# Reshaping a nanobody against a sigma-70 region 2 protein

The target is an RNA polymerase sigma-70 region 2 domain-containing protein from an unclassified member of the Gemmatimonadota. The sequence may represent just one domain.

Target sequence: MRTSEPCDTAGNPEVPDASLVARIATKRDRQALDLLYRRHGGALYDVALGIVPDPVEARRSVAWVFRQAWRTPALFGSTLVPVSAWLVELTRTDACARARNHRSNGNGQIRQAETSRDGVAQRRRAEP

Starting nanobody (VHH): EVQLVESGGGLVQAGGSLRLSCVASGITVSDDPMAWYRQPPGNERDWVATILSSLISYADSVKGRFTVSRDNAKNTLYLQMNSLEPEDTATYYCWDLFRDIWGQGTLVTVSS

Backbone model:
Amino acid sequence: MRTSEPCDTAGNPEVPDASLVARIATKRDRQALDLLYRRHGGALYDVALGIVPDPVEARRSVAWVFRQAWRTPALFGSTLVPVSAWLVELTRTDACARARNHRSNGNGQIRQAETSRDGVAQRRRAEP
Amino acid sequence: EVQLVESGGGLVQAGGSLRLSCVASGITVSDDPMAWYRQPPGNERDWVATILSSLISYADSVKGRFTVSRDNAKNTLYLQMNSLEPEDTATYYCWDLFRDIWGQGTLVTVSS
Repeated sequence: MRTSEPCDTAGNPEVPDASLVARIATKRDRQALDLLYRRHGGALYDVALGIVPDPVEARRSVAWVFRQAWRTPALFGSTLVPVSAWLVELTRTDACARARNHRSNGNGQIRQAETSRDGVAQRRRAEP
Repeated sequence: EVQLVESGGGLVQAGGSLRLSCVASGITVSDDPMAWYRQPPGNERDWVATILSSLISYADSVKGRFTVSRDNAKNTLYLQMNSLEPEDTATYYCWDLFRDIWGQGTLVTVSS
């Protein structure tokens, strides 16, 4: 009998973020990473998009952050600082760096970029 | 062109103190998320501490004994290590998370 029931919550109806990070660190638990992403990914995307107003770069920033959670979960293991605070701050820092690079790269490329013609020309794909 | 160089390691008696430095060259690391790791002889590299903007976190094994600080004017990350124990013996590395670069390490040996 396969149950897809999420109601198996007899002892702990919601797993804390810190527990998810610990499962990644000790068991390489990909389901814990997936749950952490489902919880926070949308909010992190909004944070990134507010800093780098380019949906592709914002998604890349979120992806990069969760790659760090997978590769180096110890960064998020503090009991004094919530996991969510680390995720947000890391996203903000990465998105700021991407925003600076985005403006610099916009100087160097022009093709069909049908960005607005307010003085910035960009190419979304590499290659001539 | 870009590198991190750790220094300040050496031999110290248990209970003693050392201050490690990690100097960046070829880049400015202000505001970069950075970390200290250590690799005890014959073991894997273990996380020690992270600094990310105003957030600092430490491994449980070093809390209260180690302090991370940063001097942006000198482009340097520090690790102040107090109350050293033989289990702290390791090669210590700094890591720039954003750029994914590591220093070559500085050896700390704590003798009983």

The site is mostly helical, with an adjoining loop. The target presents the hydrophobic residues W64, L75, V81, W86 and L90 alongside the polar E89, T93 and D94. Numbering runs sequentially along each chain rather than following an antibody scheme.

All structures and outcomes here are computed predictions, and none has been verified by experiment. Each step changes the nanobody and is compared with the parent sequence, meaning the best design up to that point.

## Step 1: D31R and P33M

In CDR1, D31 grazes the target's T93, and P33 rests on its L90. Do D31R and P33M together reduce binding?

Result: Yes, predicted binding falls, and the starting design remains the parent sequence. The variant has no reliable docked position, so contacts cannot explain the loss or assign it to either change.

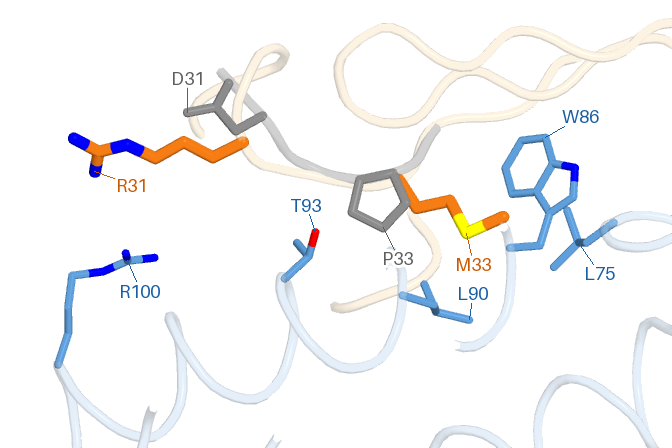
D31R and P33M overlaid on the parent pose near target L75, W86, L90, T93 and R100, with old side chains gray, new ones orange and target residues blue. These views use one predicted model apiece and draw its polar contacts as dashes; the text follows the consensus of the predictions, so the two can differ.

## Step 2: L52P, L55M and S57Y

In CDR2, L52 contacts the target's W86, E89, L90 and T93, L55 its V81, W86 and E89, and S57 its W86. Would L52P, L55M and S57Y make binding worse or better?

Result: Far worse, by prediction, with no dependable pose. Three neighbors of the target's W86 change at once, plausibly spoiling the fit around its ring.

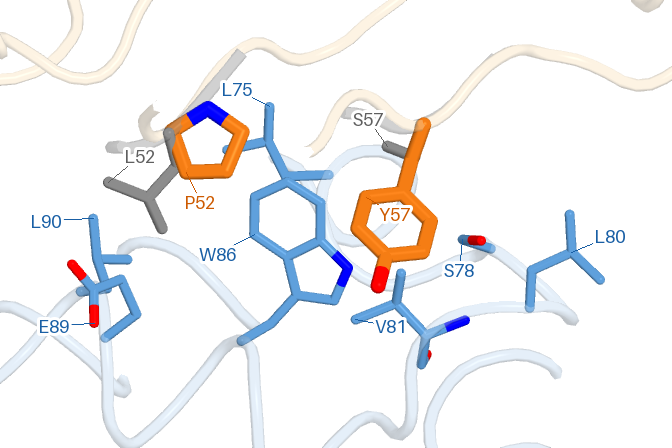
L52P and S57Y overlaid on the parent pose near target V81, W86, E89 and L90.

## Step 3: L55Y and L97H

L55 lies against the target's V81, W86 and E89, while L97 in CDR3 meets its W64. After L55Y and L97H, does binding go down?

Result: Yes, predicted binding drops sharply, and the placement becomes uncertain. Both leucines give way to more polar rings, either of which might fit poorly.

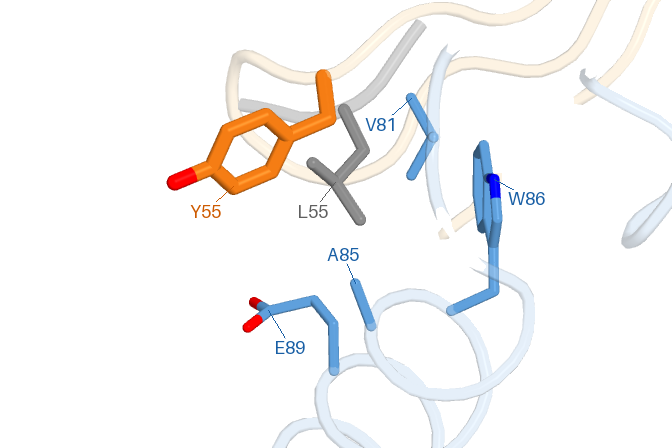
L55Y overlaid on the parent pose beside target V81, A85, W86 and E89.

## Step 4: R99H

R99 in CDR3 makes no lasting contact with the target. True or false: R99H would favor binding.

Result: False; predicted binding is about the same, and the parent sequence stays. Histidine makes no lasting contact either, which probably explains the indifference.

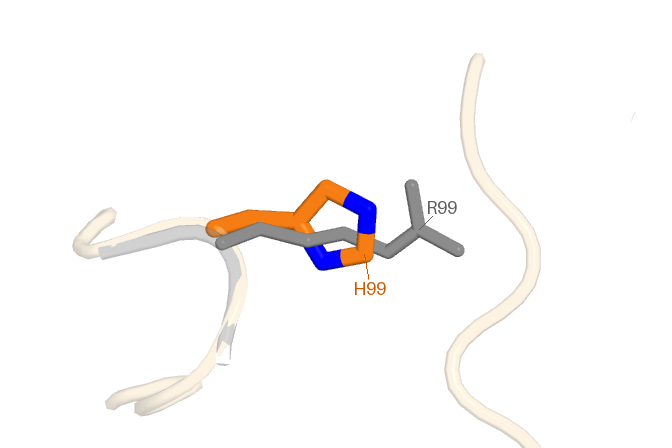
R99H, with no target residue close enough to draw.

## Step 5: P33Y, L52N and S53Y

P33 touches the target's L90, L52 spans its W86, E89, L90 and T93, and S53 hydrogen-bonds to its E89. Do P33Y, L52N and S53Y compromise recognition?

Result: Yes, predicted recognition suffers badly, and no convincing pose emerges. Two bulky rings arrive as a central leucine turns polar, so crowding and lost hydrophobic contact are both possible causes.

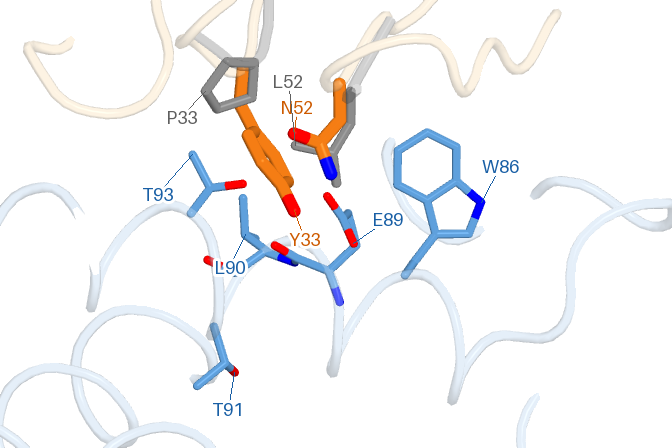
L52N and P33Y overlaid on the parent pose near target W86, E89, L90 and T93.

## Step 6: L52T and L55Y

These two CDR2 leucines share the target's W86 and E89. Would we regret ordering L52T with L55Y?

Result: Probably; predicted binding is much worse, with no settled pose. Threonine is shorter than leucine and tyrosine is larger, so either could disturb the packing.

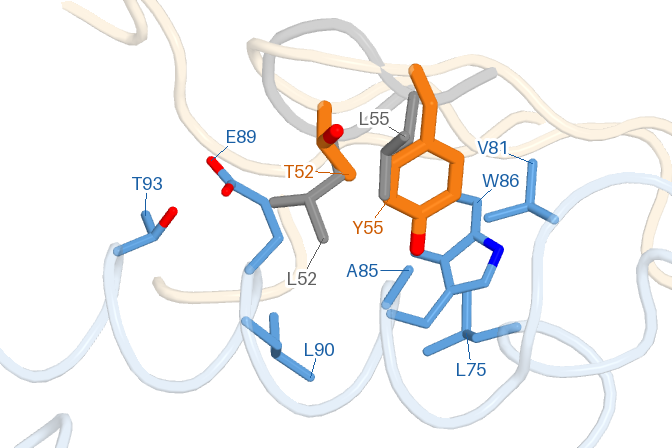
L55Y and L52T overlaid on the parent pose near target V81, W86, E89 and L90.

## Step 7: S57I and L97Y

S57 and L97 each touch a target tryptophan, W86 and W64 respectively. Do S57I and L97Y reduce binding?

Result: Yes, the predicted loss is large, and the docking is unreliable. Both side chains grow, which suggests that at least one position is short of room.

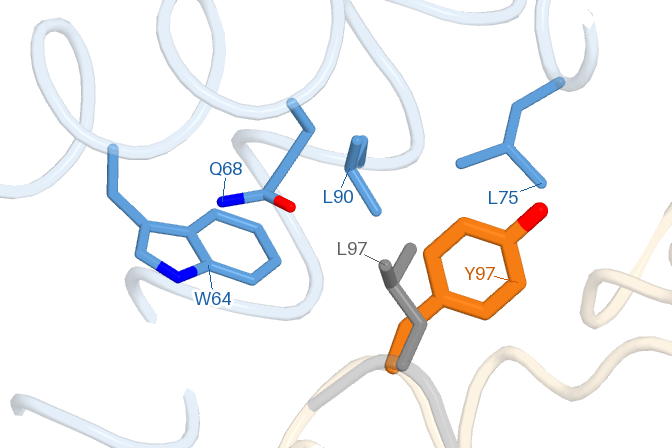
L97Y overlaid on the parent pose near target W64, Q68, L75 and L90.

## Step 8: L97M

Now L97, the neighbor of the target's W64, changes alone. Would L97M make binding worse or better?

Result: Far worse in the prediction, with no trustworthy pose. Hydrophobic character is evidently not enough here, and methionine's longer, unbranched chain may be the wrong shape.

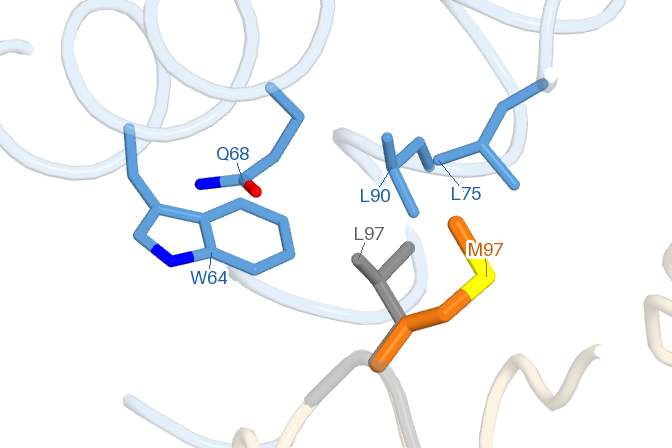
L97M overlaid on the parent pose near target W64, Q68, L75 and L90.

## Step 9: S57G and L97V

S57 still leans on the target's W86, and L97 on its W64. After S57G and L97V, does binding go down?

Result: No, predicted binding goes up, and this becomes the parent sequence. G57 only brushes the target's S78 and W86, while V97 contacts both its W64 and L75. Smaller residues may let the surfaces settle together, though neither change can be credited alone.

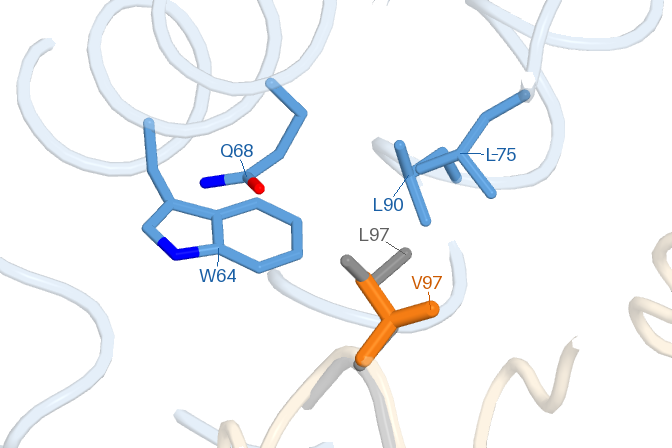
L97V beside target W64, Q68, L75 and L90.

## Step 10: T50I

T50 in CDR2 now sits against the target's L75 and W86. True or false: T50I would favor binding.

Result: False; it is predicted to disfavor binding strongly, and leaves the pose in doubt. Despite the hydrophobic neighbors, this spot may need threonine's small size, its hydroxyl, or both.

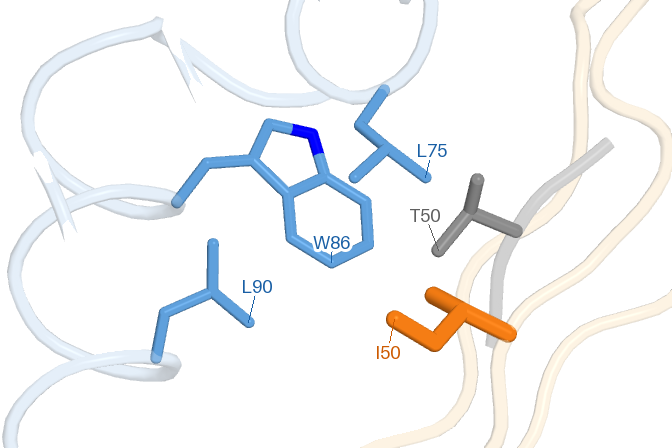
T50I beside target L75, W86 and L90.

## Step 11: L55V

L55 now covers the target's V81, A85, W86 and E89. Does L55V compromise recognition?

Result: Yes, severely in the prediction, and no reliable pose remains. Valine is hydrophobic but shorter. Since the longer replacements also appear only in poorer designs, leucine's particular shape probably matters.

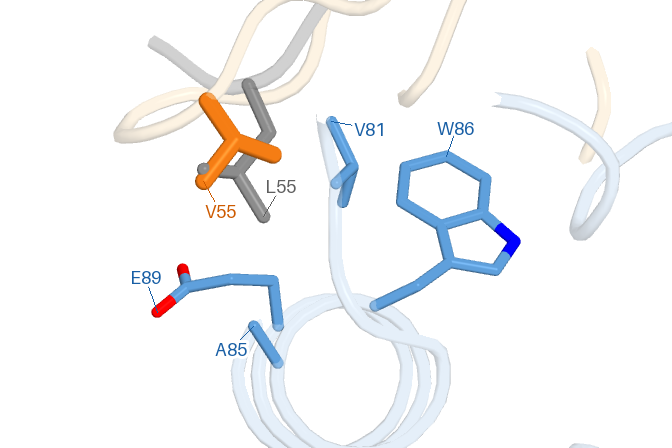
L55V beside target V81, A85, W86 and E89.

## Step 12: P33K, T50E and L55T

P33 meets the target's L90, T50 its L75 and W86, and L55 the patch from V81 to E89. Would we regret ordering P33K, T50E and L55T?

Result: Probably; predicted binding is far worse, with no clear placement. Two charges and a hydroxyl face a largely hydrophobic surface, where shedding their water is likely costly.

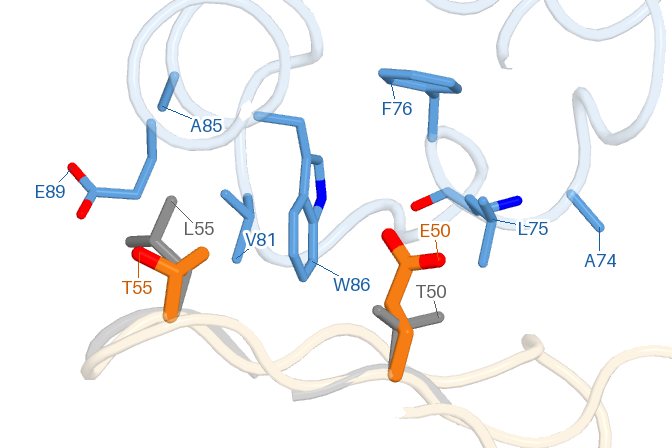
L55T and T50E overlaid on the parent pose near target L75, V81, W86 and E89.

## Step 13: P33M

P33 has only L90 as its partner on the target. Does P33M alone reduce binding?

Result: No, it increases predicted binding and is carried forward. M33 reaches the target's L75, W86 and L90, and the nanobody's T50 gains a hydrogen bond to the backbone of target L75. A flexible, nonpolar chain seems to fill space that proline leaves open, at least in this parent sequence.

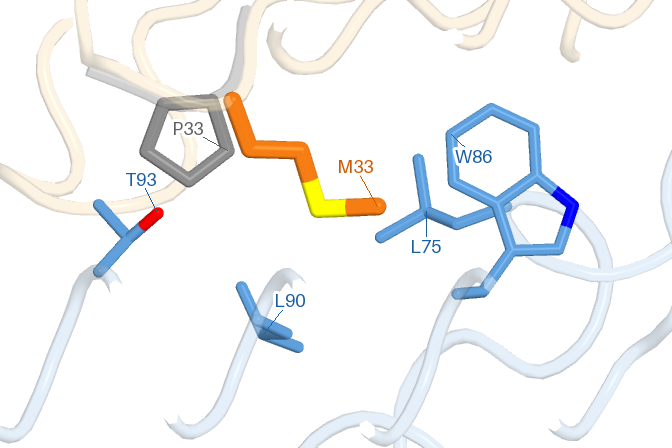
P33M beside target L75, W86, L90 and T93.

## Step 14: T50R and R99K

T50 bonds to the backbone of the target's L75 and touches its W86, while R99 has no stable partner. Would T50R and R99K make binding worse or better?

Result: Far worse, by prediction. R50 keeps the backbone bond and contacts the target's L75, F76 and W86. Other contacts appear, including a salt bridge from D31 to target R100, while K99 stays unengaged.

However, the nanobody's W47 leaves target A74 and G77, and its Y58 loses a backbone hydrogen bond to target S78. The long arginine may shift the whole nanobody, although it is not tested alone.

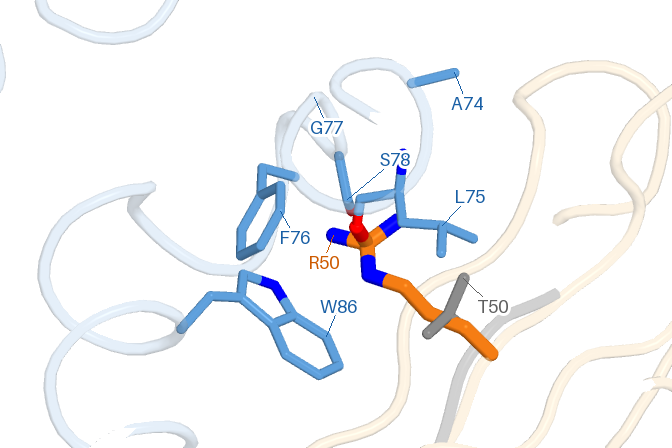
T50R near target A74, L75, F76, G77, S78 and W86, with the old binder overlaid on the new pose.

## Step 15: D31R

D31 makes only glancing contact with the target's T93. After D31R alone, does binding go down?

Result: No, predicted binding rises, and the change is kept. The nanobody's F98 gains contact with target L90, but R31 lies near the target's similarly charged R100, so the contacts do not readily explain the gain.

The parent sequence now holds both changes that fare worse in step 1. The difference is S57G and L97V, which suggests that a change's value depends on its surroundings.

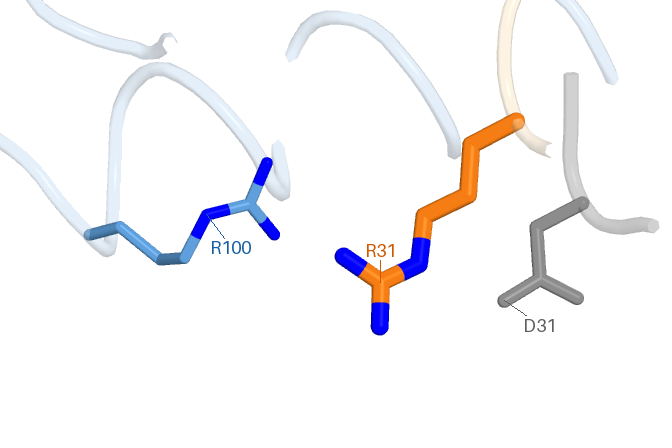
D31R beside target R100.

## Step 16: F98M

F98 in CDR3 now rests on the target's W64, L90 and T93. True or false: F98M would favor binding.

Result: True, as predicted, and it enters the parent sequence. M98 keeps all those partners and adds the target's D94, although the nanobody's S53 loses its hydrogen bond to target E89. An aliphatic chain may follow this surface better than a rigid ring.

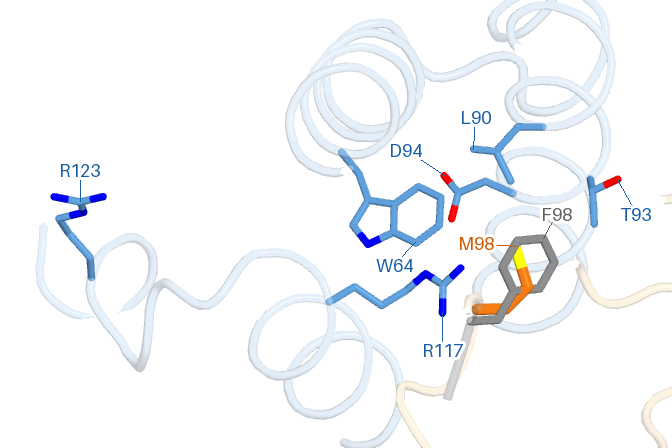
F98M near target W64, L90, T93, D94 and R117.

## Step 17: D32T, M34I and M98L

D32 and M34 in CDR1 have no consistent target contacts, while M98 touches the target's W64, L90, T93 and D94. Do D32T, M34I and M98L compromise recognition?

Result: No, predicted recognition improves, and all three are kept. L98 contacts the target's W64 and T93, and its backbone hydrogen-bonds to target R117. T32 skims target T93, while I34 makes no steady contact.

Elsewhere, V97 firms up against target W64, and T50 loses its bond to target L75. The loops may be seating better, but the individual contributions cannot be separated.

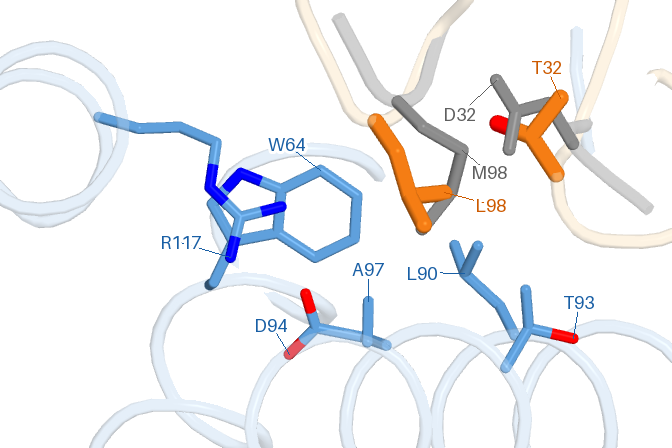
M98L and D32T near target W64, L90, T93, D94 and R117.

## What this target wants from a binder

The best design comes from step 17 and carries D31R, D32T, P33M, M34I, S57G, L97V and F98L. Its predicted binding is far better than the starting design's, and its interface is modelled with confidence.

Final sequence: EVQLVESGGGLVQAGGSLRLSCVASGITVSRTMIAWYRQPPGNERDWVATILSSLIGYADSVKGRFTVSRDNAKNTLYLQMNSLEPEDTATYYCWDVLRDIWGQGTLVTVSS

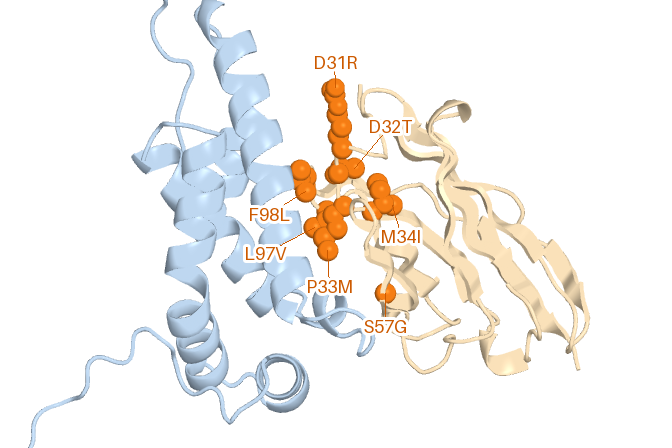
The whole final complex, with the target pale blue, the nanobody pale orange and side chains that differ from the start shown as orange spheres.

The predictions favor closely fitted hydrophobic side chains around the target's L75, W86 and L90. Methionine at binder position 33 reaches all three, and a small threonine at 50 sits against W86. Leucines at 52 and 55 cover W86 and E89, though 52 is only ever changed in combination. Near the target's W64, the favored residues are aliphatic: valine at 97, introduced together with glycine at 57, and leucine or methionine at 98.

The nanobody's W47 and W95 add packing on target L75, and its K63 hydrogen-bonds to target T79. Arginine at 31 is favored in the later designs for unclear reasons, while position 99 appears to matter little.

The predictions argue against enlarging or charging position 50, replacing either CDR2 leucine, or putting long or aromatic side chains at 97. They also caution against chasing individual polar bonds, since a design that gains a salt bridge fares far worse and two that lose a hydrogen bond improve.